Client: The target is a bacterial CBM11 domain-containing protein. What is its binding site like?

Consultant: It combines aromatic and aliphatic side chains on strands with polar, often basic loops and a helical stretch near the N-terminus. All structures and binding effects here are computed, not measured.

Client: Here is the target: MLSKTQSQTWNGLKKSFFGFCLAIALMLPANAQGADTKAGADTDSTNSEANVSTKQSANLPKGWFPAGSHPGDYMMAVDKIVVHSGASSATIKSIVPEPKGFGTLMQQCGPGDYREKRVRFSSYIKSKDVTGWAGLWFRVDGGKARSLRFDNMQDRPIKGTNDWTKCENVLDVPKESTNLAYGVLLSGGGQVWFDDVNFEIVDKSVPTTDVRGGNQKPSNLKFED

And here is the starting minibinder, 81 residues long: KEVDFDNWLKIIKKEGDKYEIILSSMDSGTLVTVYMKYDKEKNEYEVIIETEDKEKEYYIKKKGDFKEILEEILELVKKFL

This is the structural model for those sequences.
């Protein structure tokens, strides 16, 4: 437990970080910023793992960045051949025989006008030889390291080989939301493609899909919705 | 019981001498944020670990390279989960 003086010092430091993160990191992928490893003393261990994945993942879609527990076990890129619609899709492919964890190609943004709305995040996903599982994932964050809503399709995982299938996460975005994080993950081996990514405000009659379960509090107690 | 970070998302954001490390469970969506700042004059890192429980926020000064300190922080985070 921190002393009162140490606690006041921490609050000042956190405010400095919050201002920095709010202005830039929420809007942009961190690939170039992650490559700024020489500015930190010795950032190579964790940034090197992310940077190794980035070096092995060429031609990334603009605005999306690789992440995961073991992003270096995967190649991630734009694909101009395997496409659901338009000119290109994004793909994640294992590049080791037995990946230990998962990779994801993801984006973050502020909640904006999605605050107090129910939001459908959707994409078409194609899979080939997925030995673990894959899914569309969406996380709604609040302040002070709070994950308010979360769905990664772990209750309806993609496995094996499947043609283009529309997948979705439907989450409420509470008023206190500060960040949306989302993407496609591949756990274990194989390859996935995703295309036609979309965010849509939906009516509250559309059921949510969060995997954390349960309401945060009682609702519709007057039966008027 | 023993948390395995093989199913955790790790995001490192860096600007200058400051780091924000976002850890998220892909099982539950549980979120932990780590703030680190390198102090060149002291060759030390100042570290804050932020969880949903505010009473567990920490101030840690450490000498060492970033990788060693991050590994220690990850082990410490496991004890709070």
């Amino acid at each position: 437990m921190l002393s009162k003086t140490q606690s006041q010092t921490w609050n000042g430091l956190k405010k400095s970080f919050f201002g920095f993160c709010l202005a830039i990191a929420l809007m942009l992928p961190a690939n170039a910023q992650g490559a700024d490893t020489k500015a930190g003393a010795d950032t190579d261990s964790t940034n090197s793992e992310a940077n190794v994945s980035t070096k092995q993942s060429a031609n990334l879609p603009k605005g999306w960045f690789p992440a995961g527990s073991h992003p270096g076990d995967y190649m991630m890129a734009v694909d101009k051949i395997v496409v659901h619609s338009g000119a290109s899709s994004a793909t994640i492919k294992s590049i080791v025989p037995e990946p230990k964890g998962f990779g994801t190609l993801m984006q973050q943004c502020g909640p904006g006008d999605y605050r107090e709305k129910r939001v459908r995040f959707s994409s078409y996903i194609k899979s080939k030889d997925v030995t673990g599982w894959a899914g569309l994932w969406f996380r709604v964050d609040g302040g002070k390291a709070r994950s308010l809503r979360f769905d990664n399709m772990q209750d309806r995982p993609i496995k094996g080989t499947n043609d283009w299938t529309k997948c979705e996460n439907v989450l409420d975005v509470p008023k206190e939301s500060t960040n949306l994080a989302y993407g496609v993950l591949l756990s274990g081996g194989g390859q996935v493609w995703f295309d036609d990514v979309n965010f849509e405000i939906v009516d509250k009659s559309v059921p949510t899909t969060d995997v954390r379960g349960g309401n945060q509090k009682p609702s519709n107690l007057k039966f008027e919705d | 019981k023993e948390v395995d970070f093989d199913n955790w998302l790790k995001i490192i954001k860096k600007e200058g001498d400051k780091y924000e490390i976002i850890l998220s469970s892909m099982d539950s969506g549980t979120l932990v944020t780590v703030y680190m700042k390198y102090d060149k004059e002291k060759n030390e890192y100042e570290v804050i670990i932020e969880t949903e429980d505010k009473e567990k926020e920490y101030y840690i000064k450490k000498k060492g390279d970033f990788k060693e300190i991050l590994e220690e922080i990850l082990e410490l985070v496991k004890k709070f989960l």

Each trial makes swaps in the parent, the best binder so far. Give a verdict on lysine 18 to phenylalanine with glutamate 52 to aspartate: tighter, looser, or the same binding?

Consultant: Tighter, by prediction, so both carry forward. Binder Lys18 hydrogen-bonds to target Ser16 and rests against Phe17; the phenylalanine lies against target Leu13 and Phe17, suitably nonpolar neighbours. The shorter Asp52 stays against target Arg146 and adds a backbone hydrogen bond with Lys144. The pose shifts, and either swap could be responsible.

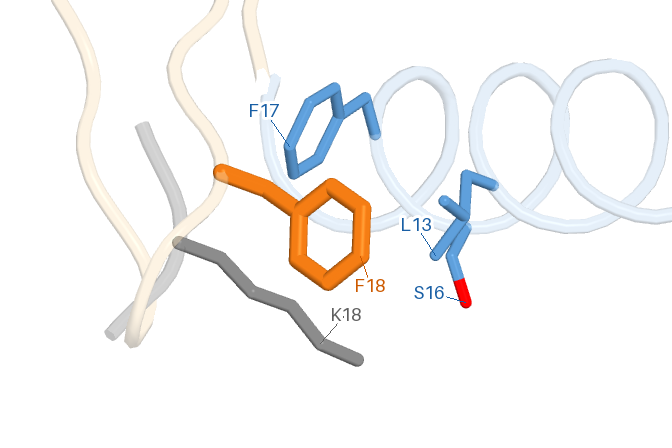
Lysine 18 to phenylalanine near target Leu13, Ser16 and Phe17, with the old side chain gray, the new one orange and target residues blue. Here and below, any dashes link polar atoms that lie close in one sampled model; the text goes by what most predictions agree on, which may be fewer bonds.

Client: Would methionine 36 to isoleucine with phenylalanine 66 to tyrosine bind less well than the parent?

Consultant: Yes, less well in the model, so the parent stays. Binder position 36 loses a faint contact with target Trp10, while Tyr66 gains one with target Ala39. In the shifted pose, binder Phe18 leaves target Leu13 and Phe17, which may explain the decline.

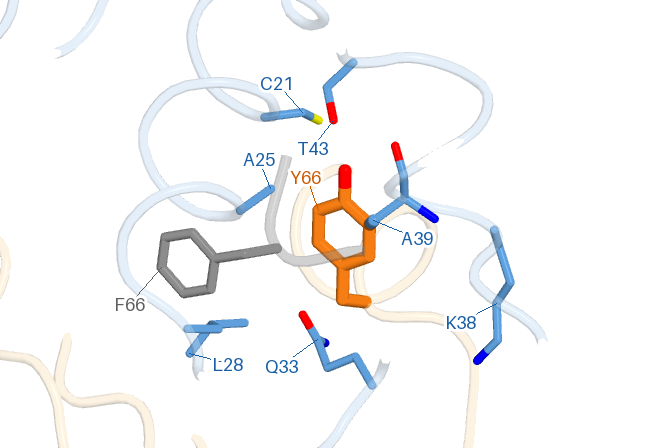
Phenylalanine 66 to tyrosine near target Lys38, Ala39 and Thr43, with the old binder laid onto the new pose.

Client: Could tyrosine 35 to glutamate with glutamate 55 to threonine give a tighter hold?

Consultant: Yes, a tighter hold is predicted, and both are kept. Binder Tyr35 leans on target Trp10 and Lys14, whereas Glu35 forms salt bridges with target Lys14 and Lys144. Binder Thr33 also gains a hydrogen bond to that Lys144's backbone. An acid between these lysines plausibly offsets the bridges to target Lys14 lost from binder positions 50 and 55, though neither swap is tested alone.

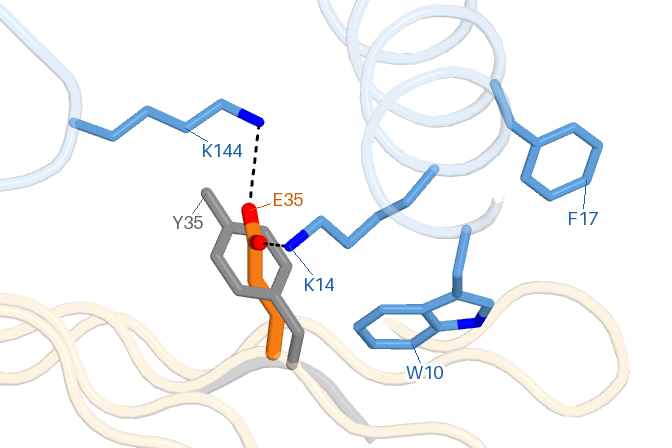
Tyrosine 35 to glutamate among target Trp10, Lys14, Phe17 and Lys144.

Client: Assess whether lysine 13 to phenylalanine with lysine 62 to asparagine damages binding.

Consultant: It does; predicted binding suffers badly, and both are dropped. Binder Lys13 touches target Leu22, but the ring finds no lasting partner, and position 62 has none either way. Binder Thr33 loses target Lys144 and binder Leu31 loses target Arg146, so the harm may come through the altered pose.

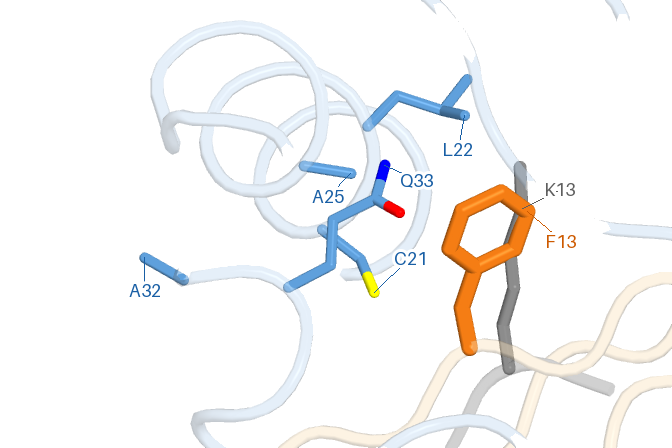
Lysine 13 to phenylalanine near target Cys21, Leu22 and Ala25.

Client: What is the verdict on lysine 14 to arginine with lysine 67 to glutamate: tighter, looser, or the same?

Consultant: About the same, as computed, so the parent stands. Neither lysine engages the target steadily. Arg14 reaches target Asp44, Glu67 stays free, and binder Glu20 loses target Phe18, with no clear net gain.

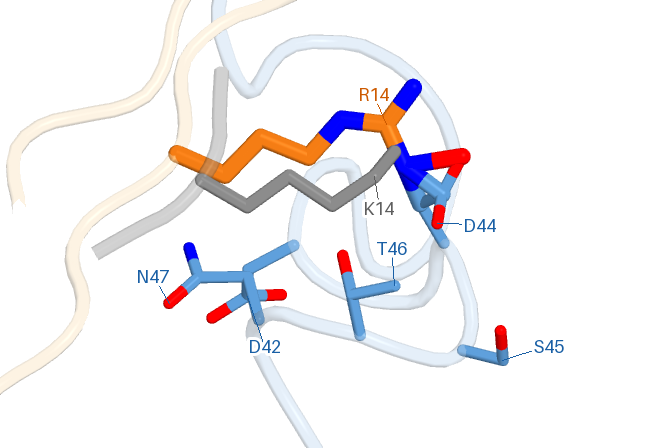
Lysine 14 to arginine near target Asp42, Asp44 and Ser45.

Client: Would tryptophan 8 to tyrosine with leucine 70 to phenylalanine bind less well?

Consultant: No, it is predicted to bind better and becomes the parent. Either ring at binder position 8 only grazes target Gly68, Ser69 and Phe102, and position 70 stays off the interface. Target Trp137 trades binder Met26 for Leu9 as the pose shifts. The swapped residues' own contacts don't explain the gain.

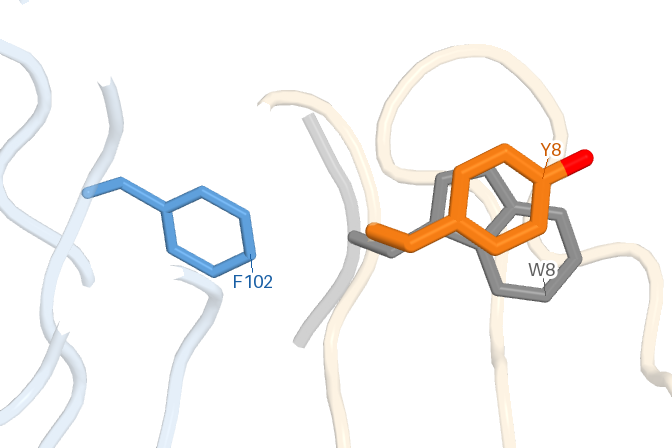
Tryptophan 8 to tyrosine beside target Phe102.

Client: Could phenylalanine 18 to isoleucine with threonine 51 to glycine tighten the hold?

Consultant: No, the expected hold is far looser, and neither is kept. In the parent, Phe18 only brushes target Leu13, and Thr51 target Ala145. The variant cannot be placed reliably, so its contacts are unknown. Glycine may destabilize its strand, but that is conjecture.

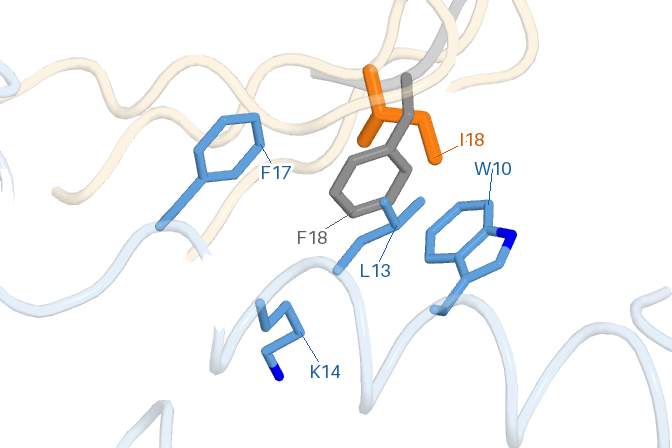
Phenylalanine 18 to isoleucine, laid onto the parent's pose near target Trp10, Leu13 and Phe17.

Client: Assess whether lysine 14 to arginine with glutamate 20 to glutamine harms binding.

Consultant: It doesn't; modelled binding is stable, and the parent remains. Binder position 14 gives up a slight contact with target Phe17, while neutral Gln20 settles against that ring where the glutamate has no steady partner.

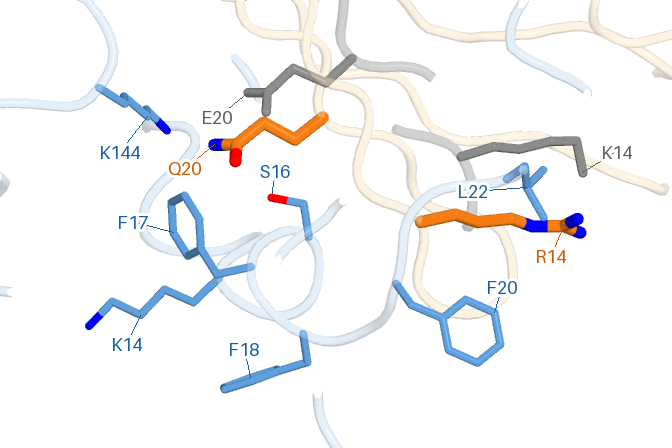
Lysine 14 to arginine and glutamate 20 to glutamine near target Ser16, Phe17 and Phe18.

Client: Give a verdict on phenylalanine 18 to leucine with glutamate 57 to aspartate.

Consultant: Far looser, by prediction, so both are discarded. The parent's light touch from Phe18 to target Leu13 and its unengaged Glu57 don't explain this, and the variant has no trustworthy pose. Losing the ring could matter, as could aspartate's poor fit to strands.

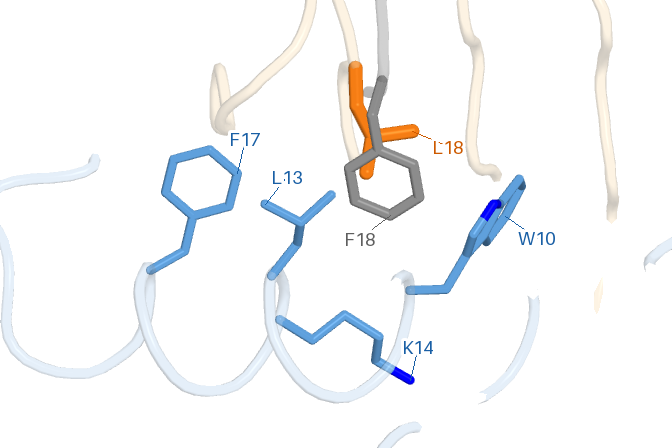
Phenylalanine 18 to leucine, laid onto the parent's pose near target Trp10, Leu13 and Phe17.

Client: Would isoleucine 12 to valine with aspartate 27 to leucine bind less well than the parent?

Consultant: Yes, less well in the prediction, so neither stays. Binder Ile12 sits against target Met27, while the smaller valine just skims target Ile24. Binder Asp27 has a backbone hydrogen bond to target Gln154; leucine makes only glancing contacts there and with target Phe150 and Asn152. Either loss could contribute.

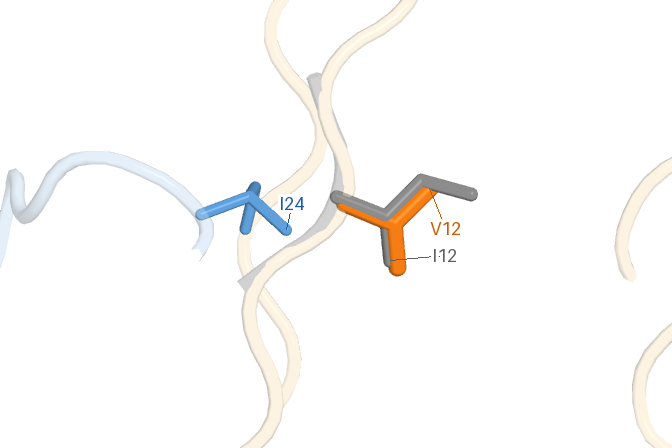
Isoleucine 12 to valine near target Ile24, with the old binder laid onto the new pose.

Client: Could glutamate 15 to lysine with aspartate 27 to asparagine give a tighter hold?

Consultant: No, the computed hold is much looser, and the parent is retained. Binder position 15 leaves target Leu13 and scarcely reaches Ile24. Asn27 keeps the backbone bond to target Gln154, but binder Asp52 loses its salt bridge with target Arg146. Both swaps make the binder more positive, which may suit this basic site poorly.

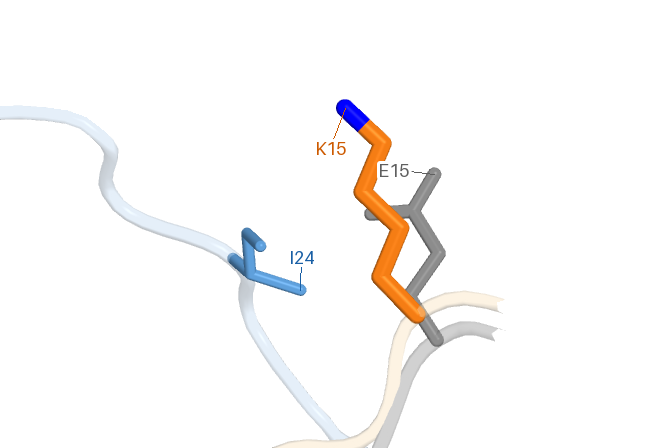
Glutamate 15 to lysine near target Ile24, with the old binder laid onto the new pose.

Client: Does aspartate 6 to histidine with phenylalanine 18 to tyrosine damage binding?

Consultant: It does; predicted binding suffers greatly, so both are dropped. Binder Asp6 hydrogen-bonds to target His70 and, through backbone, to Ser69. Histidine keeps neither bond, and Tyr18 loses the faint contact with target Leu13. Binder Asp52's bridge to target Arg146 also goes, leaving several possible causes.

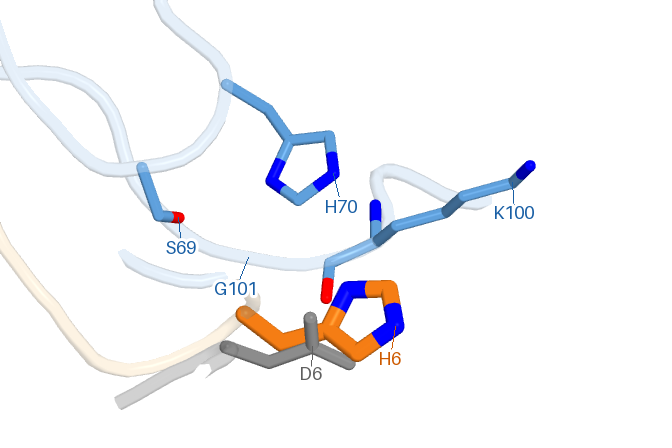
Aspartate 6 to histidine near target Ser69, His70 and Lys100.

Client: And methionine 36 to glutamine with phenylalanine 70 to leucine: tighter, looser, or the same?

Consultant: Looser in the model, so the parent stands. Neither position has a lasting target contact before or after, so contacts offer no explanation. Packing within the binder might be involved.

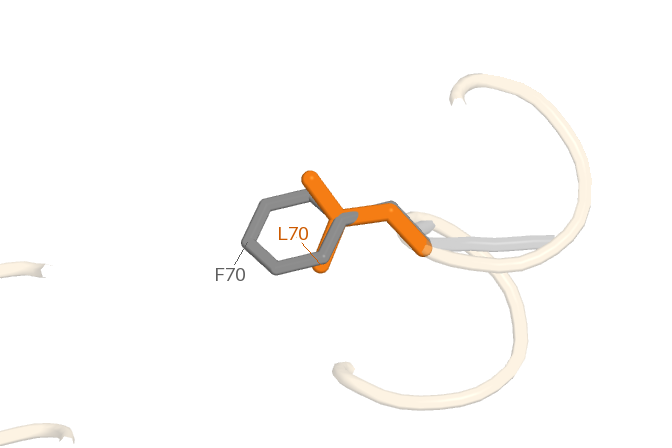
Phenylalanine 70 to leucine, with the old binder laid onto the new pose and no target residue close enough to draw.

Client: Would aspartate 6 to phenylalanine with methionine 36 to isoleucine bind less well?

Consultant: Yes, far less well by prediction, and neither is kept. No dependable pose emerges. Phenylalanine's side chain cannot reproduce binder Asp6's hydrogen bond to target His70, a plausible cost. However, Ile36 also appears in an earlier losing trial, so it may contribute even though the parent's Met36 is off the interface.

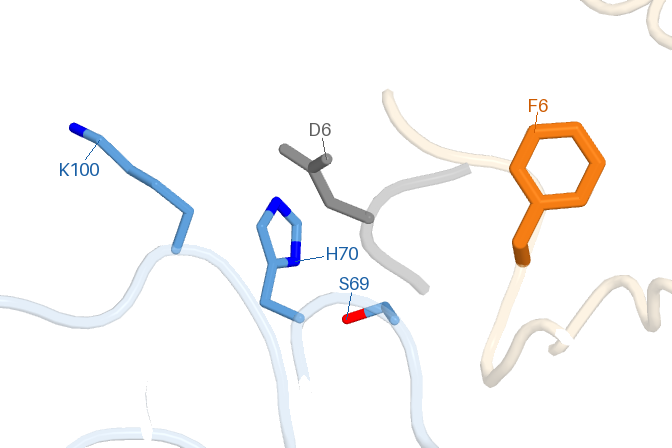
Aspartate 6 to phenylalanine, laid onto the parent's pose near target Ser69, His70 and Lys100.

Client: Could methionine 26 to serine with glycine 29 to isoleucine strengthen the hold?

Consultant: No, a far looser hold is expected, with no reliable pose, so both are rejected. Binder Met26 nestles against target Phe102, Trp133 and Leu185, a greasy patch that small, polar serine is unlikely to cover. Binder Gly29 makes a backbone hydrogen bond to target Ser147, an approach isoleucine might crowd. Their effects can't be separated.

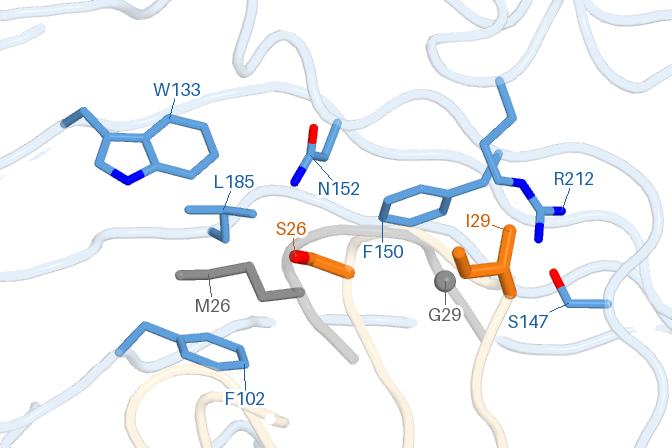
Methionine 26 to serine and glycine 29 to isoleucine, laid onto the parent's pose near target Phe102, Trp133, Ser147 and Leu185.

Client: Which design is best overall?

Consultant: The one carrying Tyr8, Phe18, Glu35, Asp52, Thr55 and Phe70. It is predicted to bind far better than the start, with a confidently modelled interface.

Its sequence is: KEVDFDNYLKIIKKEGDFYEIILSSMDSGTLVTVEMKYDKEKNEYEVIIETDDKTKEYYIKKKGDFKEIFEEILELVKKFL

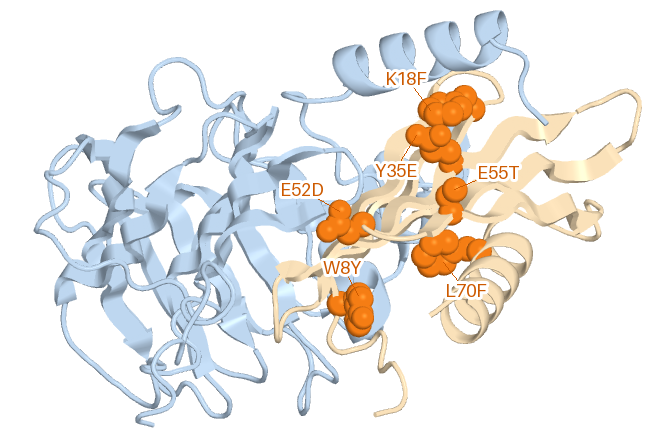
The whole final complex, with the target pale blue, the binder pale orange and side chains that differ from the start as orange spheres.

Client: So what does this target want from a binder?

Consultant: The predictions favor nonpolar side chains on its hydrophobic patches: binder Leu9 and Ile11 on target Met106, binder Ile12 on target Met27, and binder Met26 against target Phe102, Trp133 and Leu185. They favor acids facing its loops, with binder Asp6, Glu35 and Asp52 meeting target His70, Lys144 and Arg146 respectively. Small Gly29, nonpolar Leu31 and hydrogen-bonding Thr33 on the binder line the target stretch from Asp141 to Ser147.

They also favor keeping binder Lys13, Phe18, Met36 and Phe70, although the last three make little direct contact. Because the swaps come in pairs, each preference is tentative, but the predictions argue against rings at binder position 6, shrinking Met26 while enlarging Gly29, and trading Glu15 and Asp27 for more positive residues.